Researcher: The target is ribosome-recycling factor from unclassified Pelagibacteraceae, possibly just one domain of it: MFDINECDNEMKSTITAFSNDLKNIRTGRVSPEILKNIIIDSYGSKMPLPQLSNINNLDNMTLSINIWDGSLTKSIEKNILESNLGATPQTEGNTILLKFPELTAERRKELVKIINETSEKFKVSIRNIRRKYIDLVKDFEKDKILSIDESKKNQENIQKSTDNSISEIDTLAKHKENEILKV

The starting design is a 93-residue minibinder: SALAKYVEERREFLKEELFSLMKDVSRFEASAKTEEEMEKVEEFEAMFEQLRKLAAKILDLAEKGDKEAAEKNLEKYKEMAEELKEEIKEAMQ

Computed backbone of the complex, before any changes:
Amino acid sequence: MFDINECDNEMKSTITAFSNDLKNIRTGRVSPEILKNIIIDSYGSKMPLPQLSNINNLDNMTLSINIWDGSLTKSIEKNILESNLGATPQTEGNTILLKFPELTAERRKELVKIINETSEKFKVSIRNIRRKYIDLVKDFEKDKILSIDESKKNQENIQKSTDNSISEIDTLAKHKENEILKV
Amino acid sequence: SALAKYVEERREFLKEELFSLMKDVSRFEASAKTEEEMEKVEEFEAMFEQLRKLAAKILDLAEKGDKEAAEKNLEKYKEMAEELKEEIKEAMQ
Repeated sequence: MFDINECDNEMKSTITAFSNDLKNIRTGRVSPEILKNIIIDSYGSKMPLPQLSNINNLDNMTLSINIWDGSLTKSIEKNILESNLGATPQTEGNTILLKFPELTAERRKELVKIINETSEKFKVSIRNIRRKYIDLVKDFEKDKILSIDESKKNQENIQKSTDNSISEIDTLAKHKENEILKV
Repeated sequence: SALAKYVEERREFLKEELFSLMKDVSRFEASAKTEEEMEKVEEFEAMFEQLRKLAAKILDLAEKGDKEAAEKNLEKYKEMAEELKEEIKEAMQ
């Protein structure tokens, strides 16, 4: 009957926030997702670039944009240049090739450091959530609202949720670090 | 015994009610961003603390067999709990 799901929900929300922060860090491999927010004005209607084209990787650092309406090719090229993506478009017919410069070794080290610093901040947040709920459970036990057995079971569940959350943060951070270091 | 059953029924009610209030306070705290909202978090946490202490008093009175005093404080608890729920609901809007 006593339900500690709110502790789990707060920890899951914290992990989701960490995951989202990691997505903002450019990897060493370019993804078509980097182009998803480019908006093209098509006959007075604003449309995301993925709705006007097929975007594929040719290699880790090159995107191919195959535009099905050739009349939009110049407009799309202009918008890409204005987006300051760090890549110069090369247009061949209805296809735009975007070759991105590789991250320098020094920039990769800097990003790994940022990942590790961010990871530690989110682990601190997880530990603060643990402290909050452990203190609450102990207060409920002191006030006899929870039995000693209920309190002990809940504290064990809070610790288990904490350990799982820390492990997931470590896993996410390591995966992102590997993506950045991958040539 | 009848007293033991009464105490356990009050404990279960207060446990479920306090946990529900804790969820409401925690959800407001998670969404709070402005300085005004953060001040509300402190206010709601203080009200929750008062309710928890009142619940402890109710259980102590019930265990001592003072059912009349326990029920009087339970009525006060319900009034304060409803006030907290309404204030959180208003602040979430």

Where do they meet?

Modeller: Binder helices 1 and 2 cover a site made of target helices and loops. It has hydrophobic residues, including Phe2, Ile4, Leu136, Phe140, Ile145 and Leu146, and charged ones, including Glu6, Glu10, Lys132, Asp139, Asp143 and Glu150. The structures and effects I describe are all computed, with no laboratory measurement behind them. Each mutant is compared with the template, meaning the best design so far.

Researcher: Is K15F, in helix 1, deleterious to binding?

Modeller: No, it is predicted to be neutral, so the template stays. Binder Lys15 lies against target Phe2, Ile145 and Leu146 and forms a salt bridge with Glu150. Phenylalanine gives up the bridge but also reaches target Ile4 and Phe140, and the two effects may cancel.

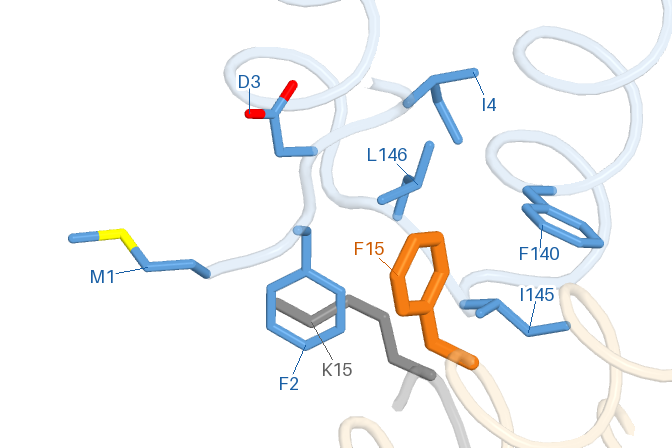
K15F, with the old side chain in gray, the new one in orange and target residues, including Phe2, Ile4 and Phe140, in blue. These views use one predicted model apiece and draw its polar contacts as dashes; the text counts only contacts that most of the models share.

Researcher: Where does the mutant with E12K in helix 1 and F48Y in helix 2 land relative to the template?

Modeller: Far below it, with no reliable predicted complex. Binder Glu12 sits near the like charge of target Glu150, while binder Phe48 touches target Leu136 and Phe140. A tyrosine hydroxyl might suit that greasy spot poorly, but I cannot separate the substitutions.

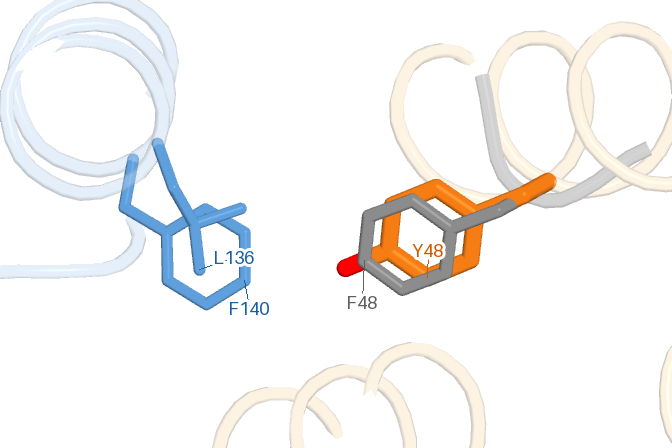
F48Y with target Leu136 and Phe140.

Researcher: Do K15R and R27K together help or hurt?

Modeller: They hurt, by the prediction. Arg15 retains the lysine's contacts and adds target Met1, but Lys27 loses the salt bridge that binder Arg27 makes with target Glu6. Binder Glu29 also parts from target Lys132. Those losses may explain it: keeping a charge does not guarantee keeping its partner.

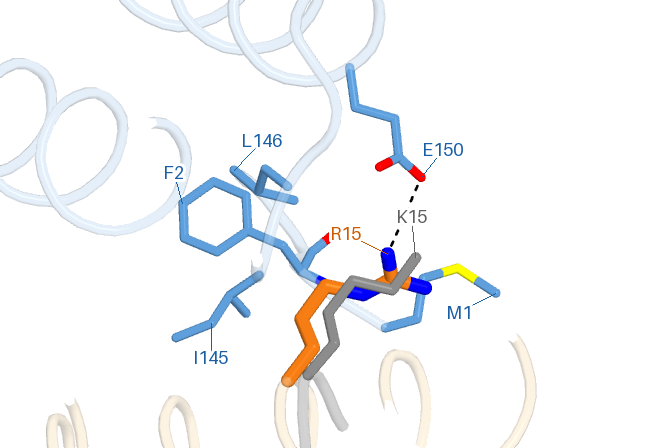
K15R with target Met1, Phe2, Ile145, Leu146 and Glu150.

Researcher: Does combining E12Q and A30R in helix 1 sacrifice binding strength?

Modeller: No, predicted strength improves, and this mutant becomes the template. Gln12 removes a negative charge near target Glu150. Where binder Ala30 has no lasting contact, arginine forms a salt bridge with target Glu6 and rests against Glu10. Both changes suit an acidic surface, and either could be responsible.

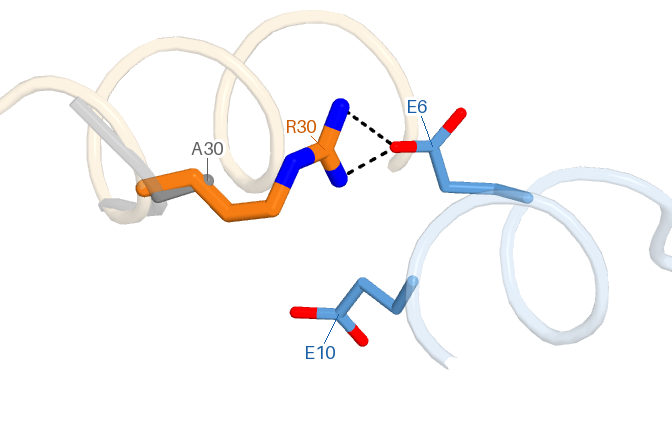
A30R with target Glu6 and Glu10.

Researcher: What do you predict for complex formation with R11I and A56H?

Modeller: It is predicted to be strongly disfavoured. Binder Arg11 lies against target Ile145, hydrogen-bonds to its backbone and pairs with Glu150. Isoleucine can make neither polar interaction and only grazes the loop. In helix 2, His56 adds a hydrogen bond to the alanine's contact with target Asp143. I suspect the missing arginine, though the histidine's bulk may contribute.

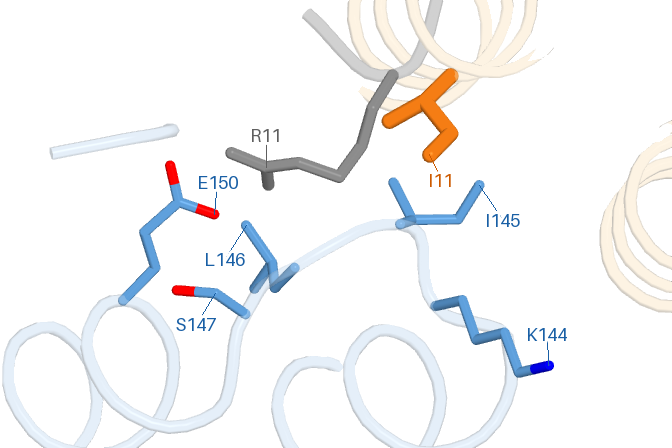
R11I with target Lys144, Ile145, Leu146 and Glu150.

Researcher: Is A55Y, in helix 2, deleterious?

Modeller: Yes, it is predicted to be severely deleterious. Tyrosine presses against target Ile145, which the alanine only brushes, but binder Arg11 loses its hold on both Ile145 and Glu150. The large ring seems to disturb how this loop sits against the binder.

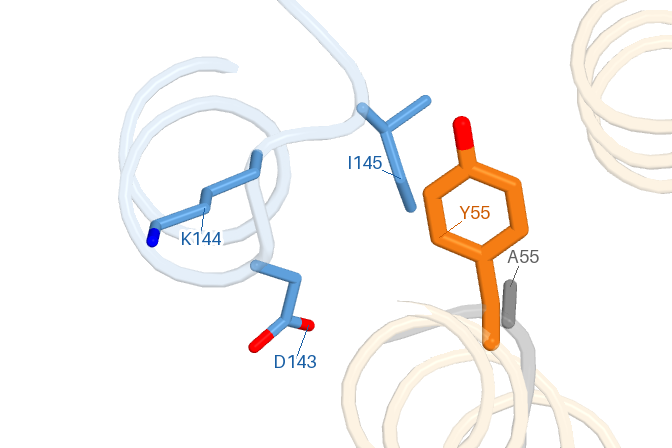
A55Y with target Asp143, Lys144 and Ile145.

Researcher: Where does M22F, in helix 1, land relative to the template?

Modeller: Above it in the prediction, so it is the new template. Phe22 keeps the methionine's contacts with target Tyr133 and Leu136 and exchanges Ile4 for Lys132. Binder Phe19 now reaches target Leu136, and binder Arg30 gains a salt bridge to target Glu10. The gain may come partly from how these neighbours settle.

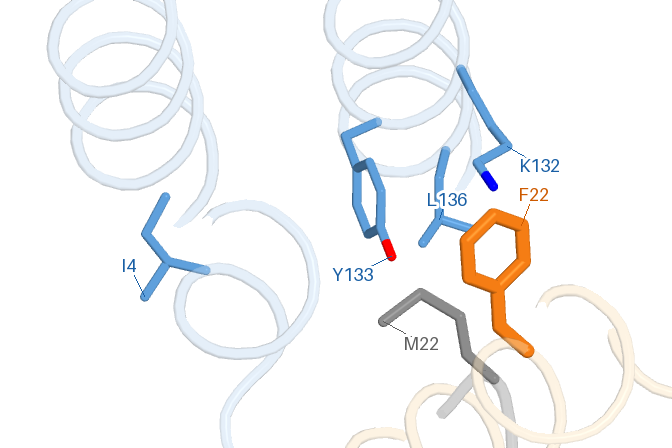
M22F with target Ile4, Lys132, Tyr133 and Leu136.

Researcher: Does F22Y with E63D help or hurt?

Modeller: Neither, as modelled, and the template stands. Tyr22 touches the same target residues as phenylalanine, so there seems to be room for a hydroxyl. In helix 2, binder Glu63 only skims target Lys144 in this template, leaving little for the shorter aspartate to lose.

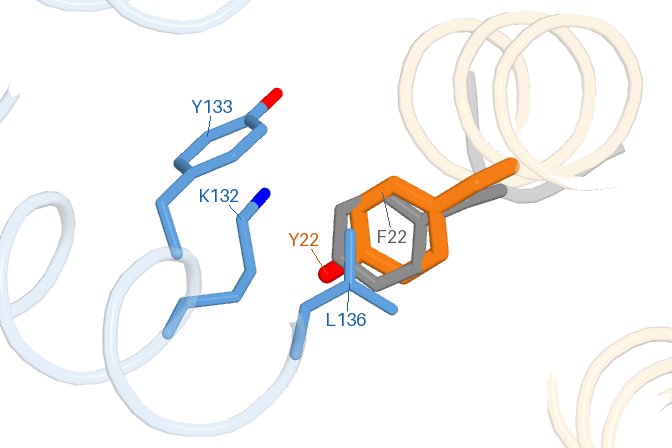
F22Y with target Lys132, Tyr133 and Leu136.

Researcher: Does F22V sacrifice binding strength?

Modeller: No, predicted strength is preserved, though the template keeps Phe22. Valine retains only target Leu136, while binder Ser26 and Glu29 make polar contacts with target Glu6 and Lys132, respectively, which may compensate. So a ring is not essential here, and the contacts do not fully explain why methionine fares worse.

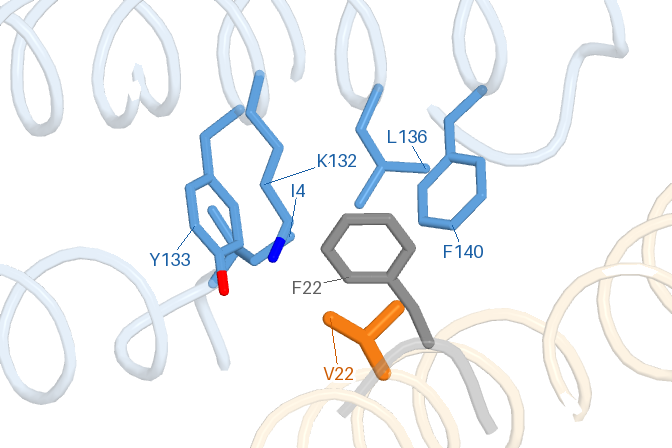
F22V with target Lys132, Tyr133 and Leu136.

Researcher: What does E63Y do to complex formation?

Modeller: It is predicted to leave it unaffected, so it is not adopted. The faint contact with target Lys144 disappears and tyrosine finds no regular partner, suggesting that this position is peripheral.

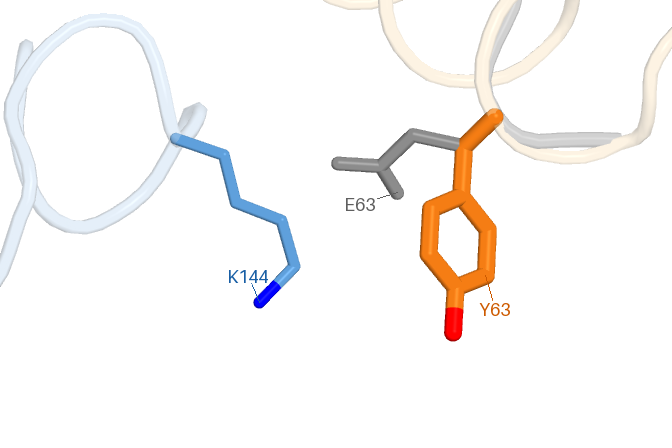
E63Y with target Lys144.

Researcher: Are F19L and F22M together deleterious?

Modeller: Yes, they are predicted to be. In helix 1, binder Phe19 spans target Asp3, Leu136, Phe140 and Leu146, whereas leucine touches only Phe2. Met22 loses the contact with target Lys132. Returning to methionine undoes an earlier gain, so leucine cannot be assigned the blame.

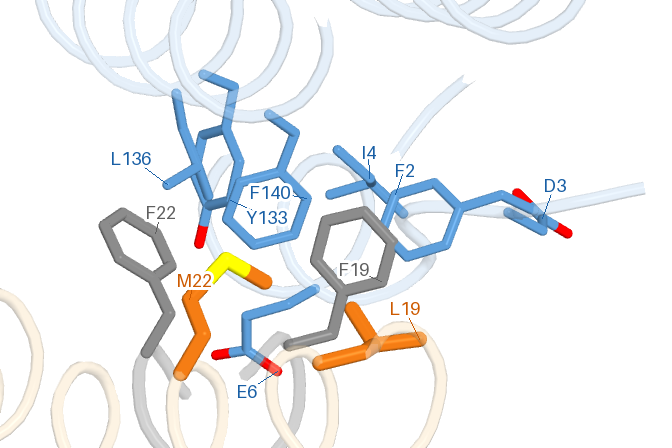
F19L and F22M with target Phe2, Asp3, Tyr133, Leu136 and Phe140.

Researcher: Where does K15D with F19L land relative to the template?

Modeller: Far below it, and the prediction yields no trustworthy arrangement. Aspartate would put a negative charge beside target Glu150 and the hydrophobic Ile145 and Leu146, while Leu19 may again pack poorly. Both are inferences from the earlier structures.

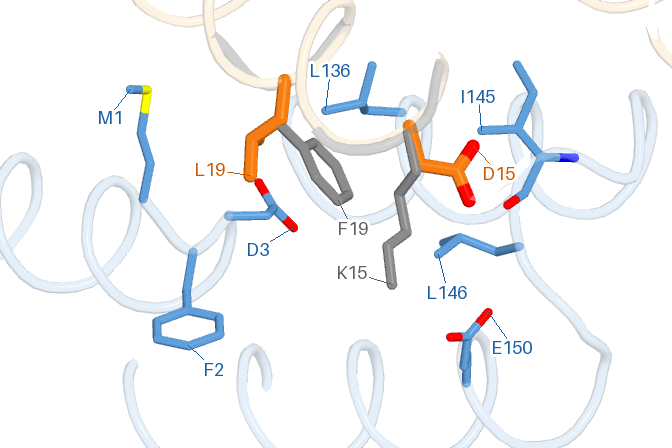
K15D and F19L laid onto the template's pose, with target Leu136, Ile145, Leu146 and Glu150.

Researcher: Do Q12S and L59A help or hurt?

Modeller: They are predicted to hurt. Ser12 gives up only a slight contact with target Glu150, but shortening Leu59 in helix 2 removes most of its contact with target Ile145. Binder Leu18 also loses Ile145, and binder Arg11 shifts its hydrogen bond to the target's Lys144 backbone and releases Glu150. Leu59 probably helps seat this loop, though it is not changed alone.

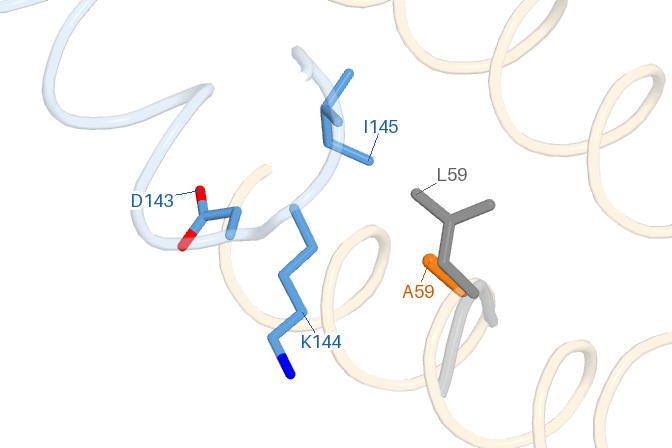
L59A with target Asp143, Lys144 and Ile145.

Researcher: Does K15F with F19M sacrifice binding strength?

Modeller: No, predicted strength rises, making this the template. Phe15 trades the salt bridge to target Glu150 for contacts with Phe2, Ile4 and Phe140, while keeping Ile145 and Leu146. Met19 keeps target Leu136 and Phe140 and swaps Asp3 and Leu146 for Ile4. Flexible methionine may fit well beside the new ring. K15F alone is neutral in the starting design, but the background differs, so the credit stays with the pair.

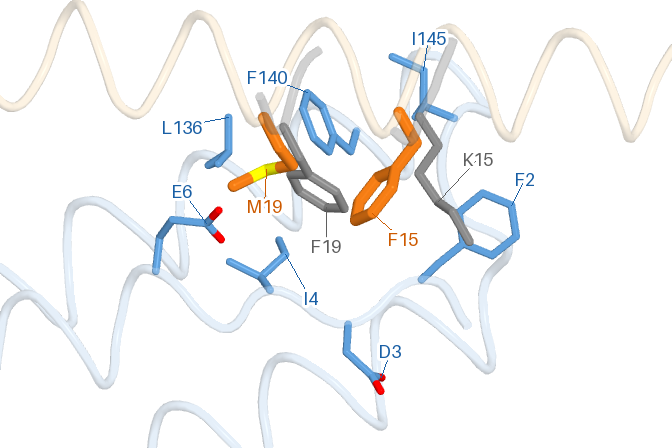
K15F and F19M with target Phe2, Ile4, Leu136, Phe140 and Ile145.

Researcher: What is the outlook for complex formation with E8D and E63L?

Modeller: It is predicted to be unaffected, and the template is unchanged. Binder Glu8, in helix 1, and Glu63 only graze target Phe2 and Lys144, respectively. Neither replacement makes a stable contact, so little seems to be at stake.

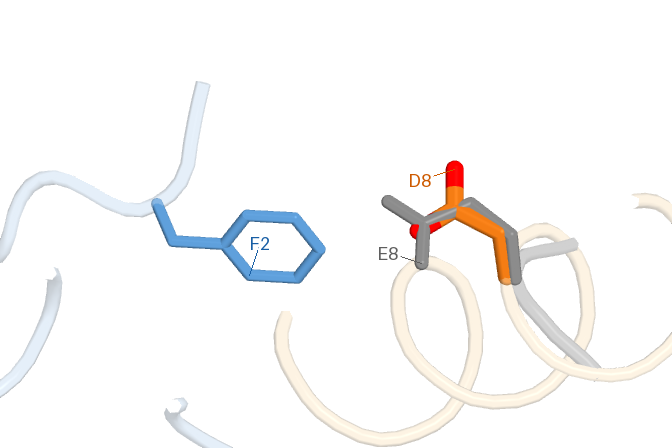
E8D with target Phe2.

Researcher: Is F22Q with R52L deleterious?

Modeller: Yes, strongly so in the prediction. In helix 2, binder Arg52 forms salt bridges with target Asp139 and Asp143 and lies against Phe140. Leucine keeps only Phe140, which binder Phe48 now loses. Gln22 retains only target Leu136, as the tolerated valine does. That points to the lost arginine, although glutamine's polarity could also matter.

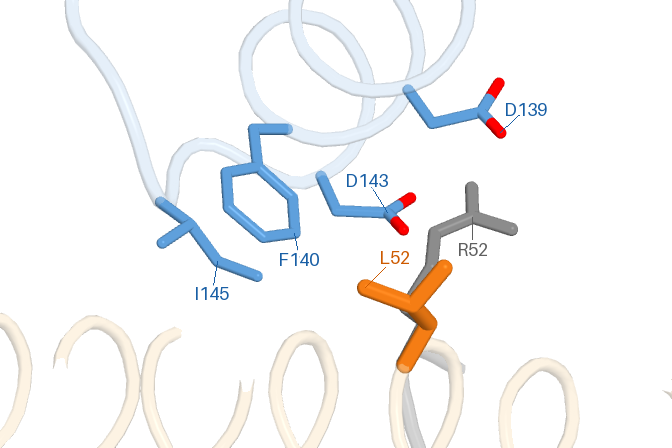
R52L with target Asp139, Phe140, Asp143 and Ile145.

Researcher: Which design is best overall?

Modeller: The one carrying E12Q, K15F, F19M, M22F and A30R. It is predicted to bind far better than the start, with a confidently modelled interface. Its sequence is: SALAKYVEERRQFLFEELMSLFKDVSRFERSAKTEEEMEKVEEFEAMFEQLRKLAAKILDLAEKGDKEAAEKNLEKYKEMAEELKEEIKEAMQ

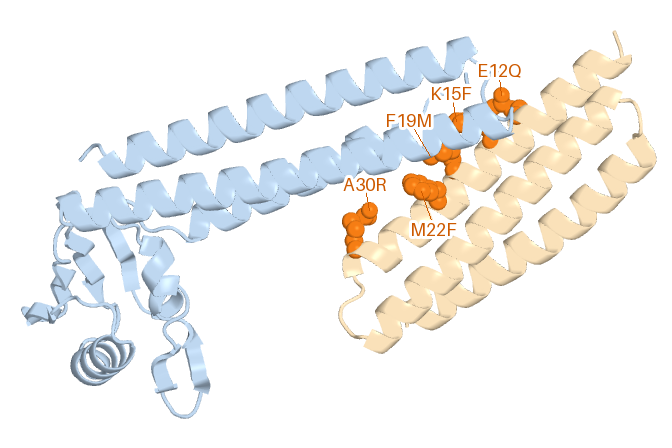
The final complex, with the target in pale blue, the binder in pale orange and side chains that differ from the start as orange spheres.

Researcher: What does this target want from a binder?

Modeller: The predictions favour a hydrophobic centre with positive charges around it. Binder Phe15, Leu18, Met19 and Phe48 cover the patch around target Phe140. Position 22 faces target Leu136 and accepts phenylalanine, valine or, in a paired substitution, tyrosine.

At the edges, they favour binder Arg11 for the target's Ile145 backbone and Glu150, Arg52 for Asp139 and Asp143, and Arg30 near Glu6 and Glu10, along with Arg27 and an uncharged Gln12. Near target Ile145, they favour binder Leu59 and a small residue at 55. Positions 8 and 63 appear tolerant.

They disfavour tyrosine at 55 and, on the evidence of paired substitutions only, aspartate at 15, leucine at 19, alanine at 59, lysine at 12 combined with tyrosine at 48, and hydrophobic replacements for Arg11 or Arg52.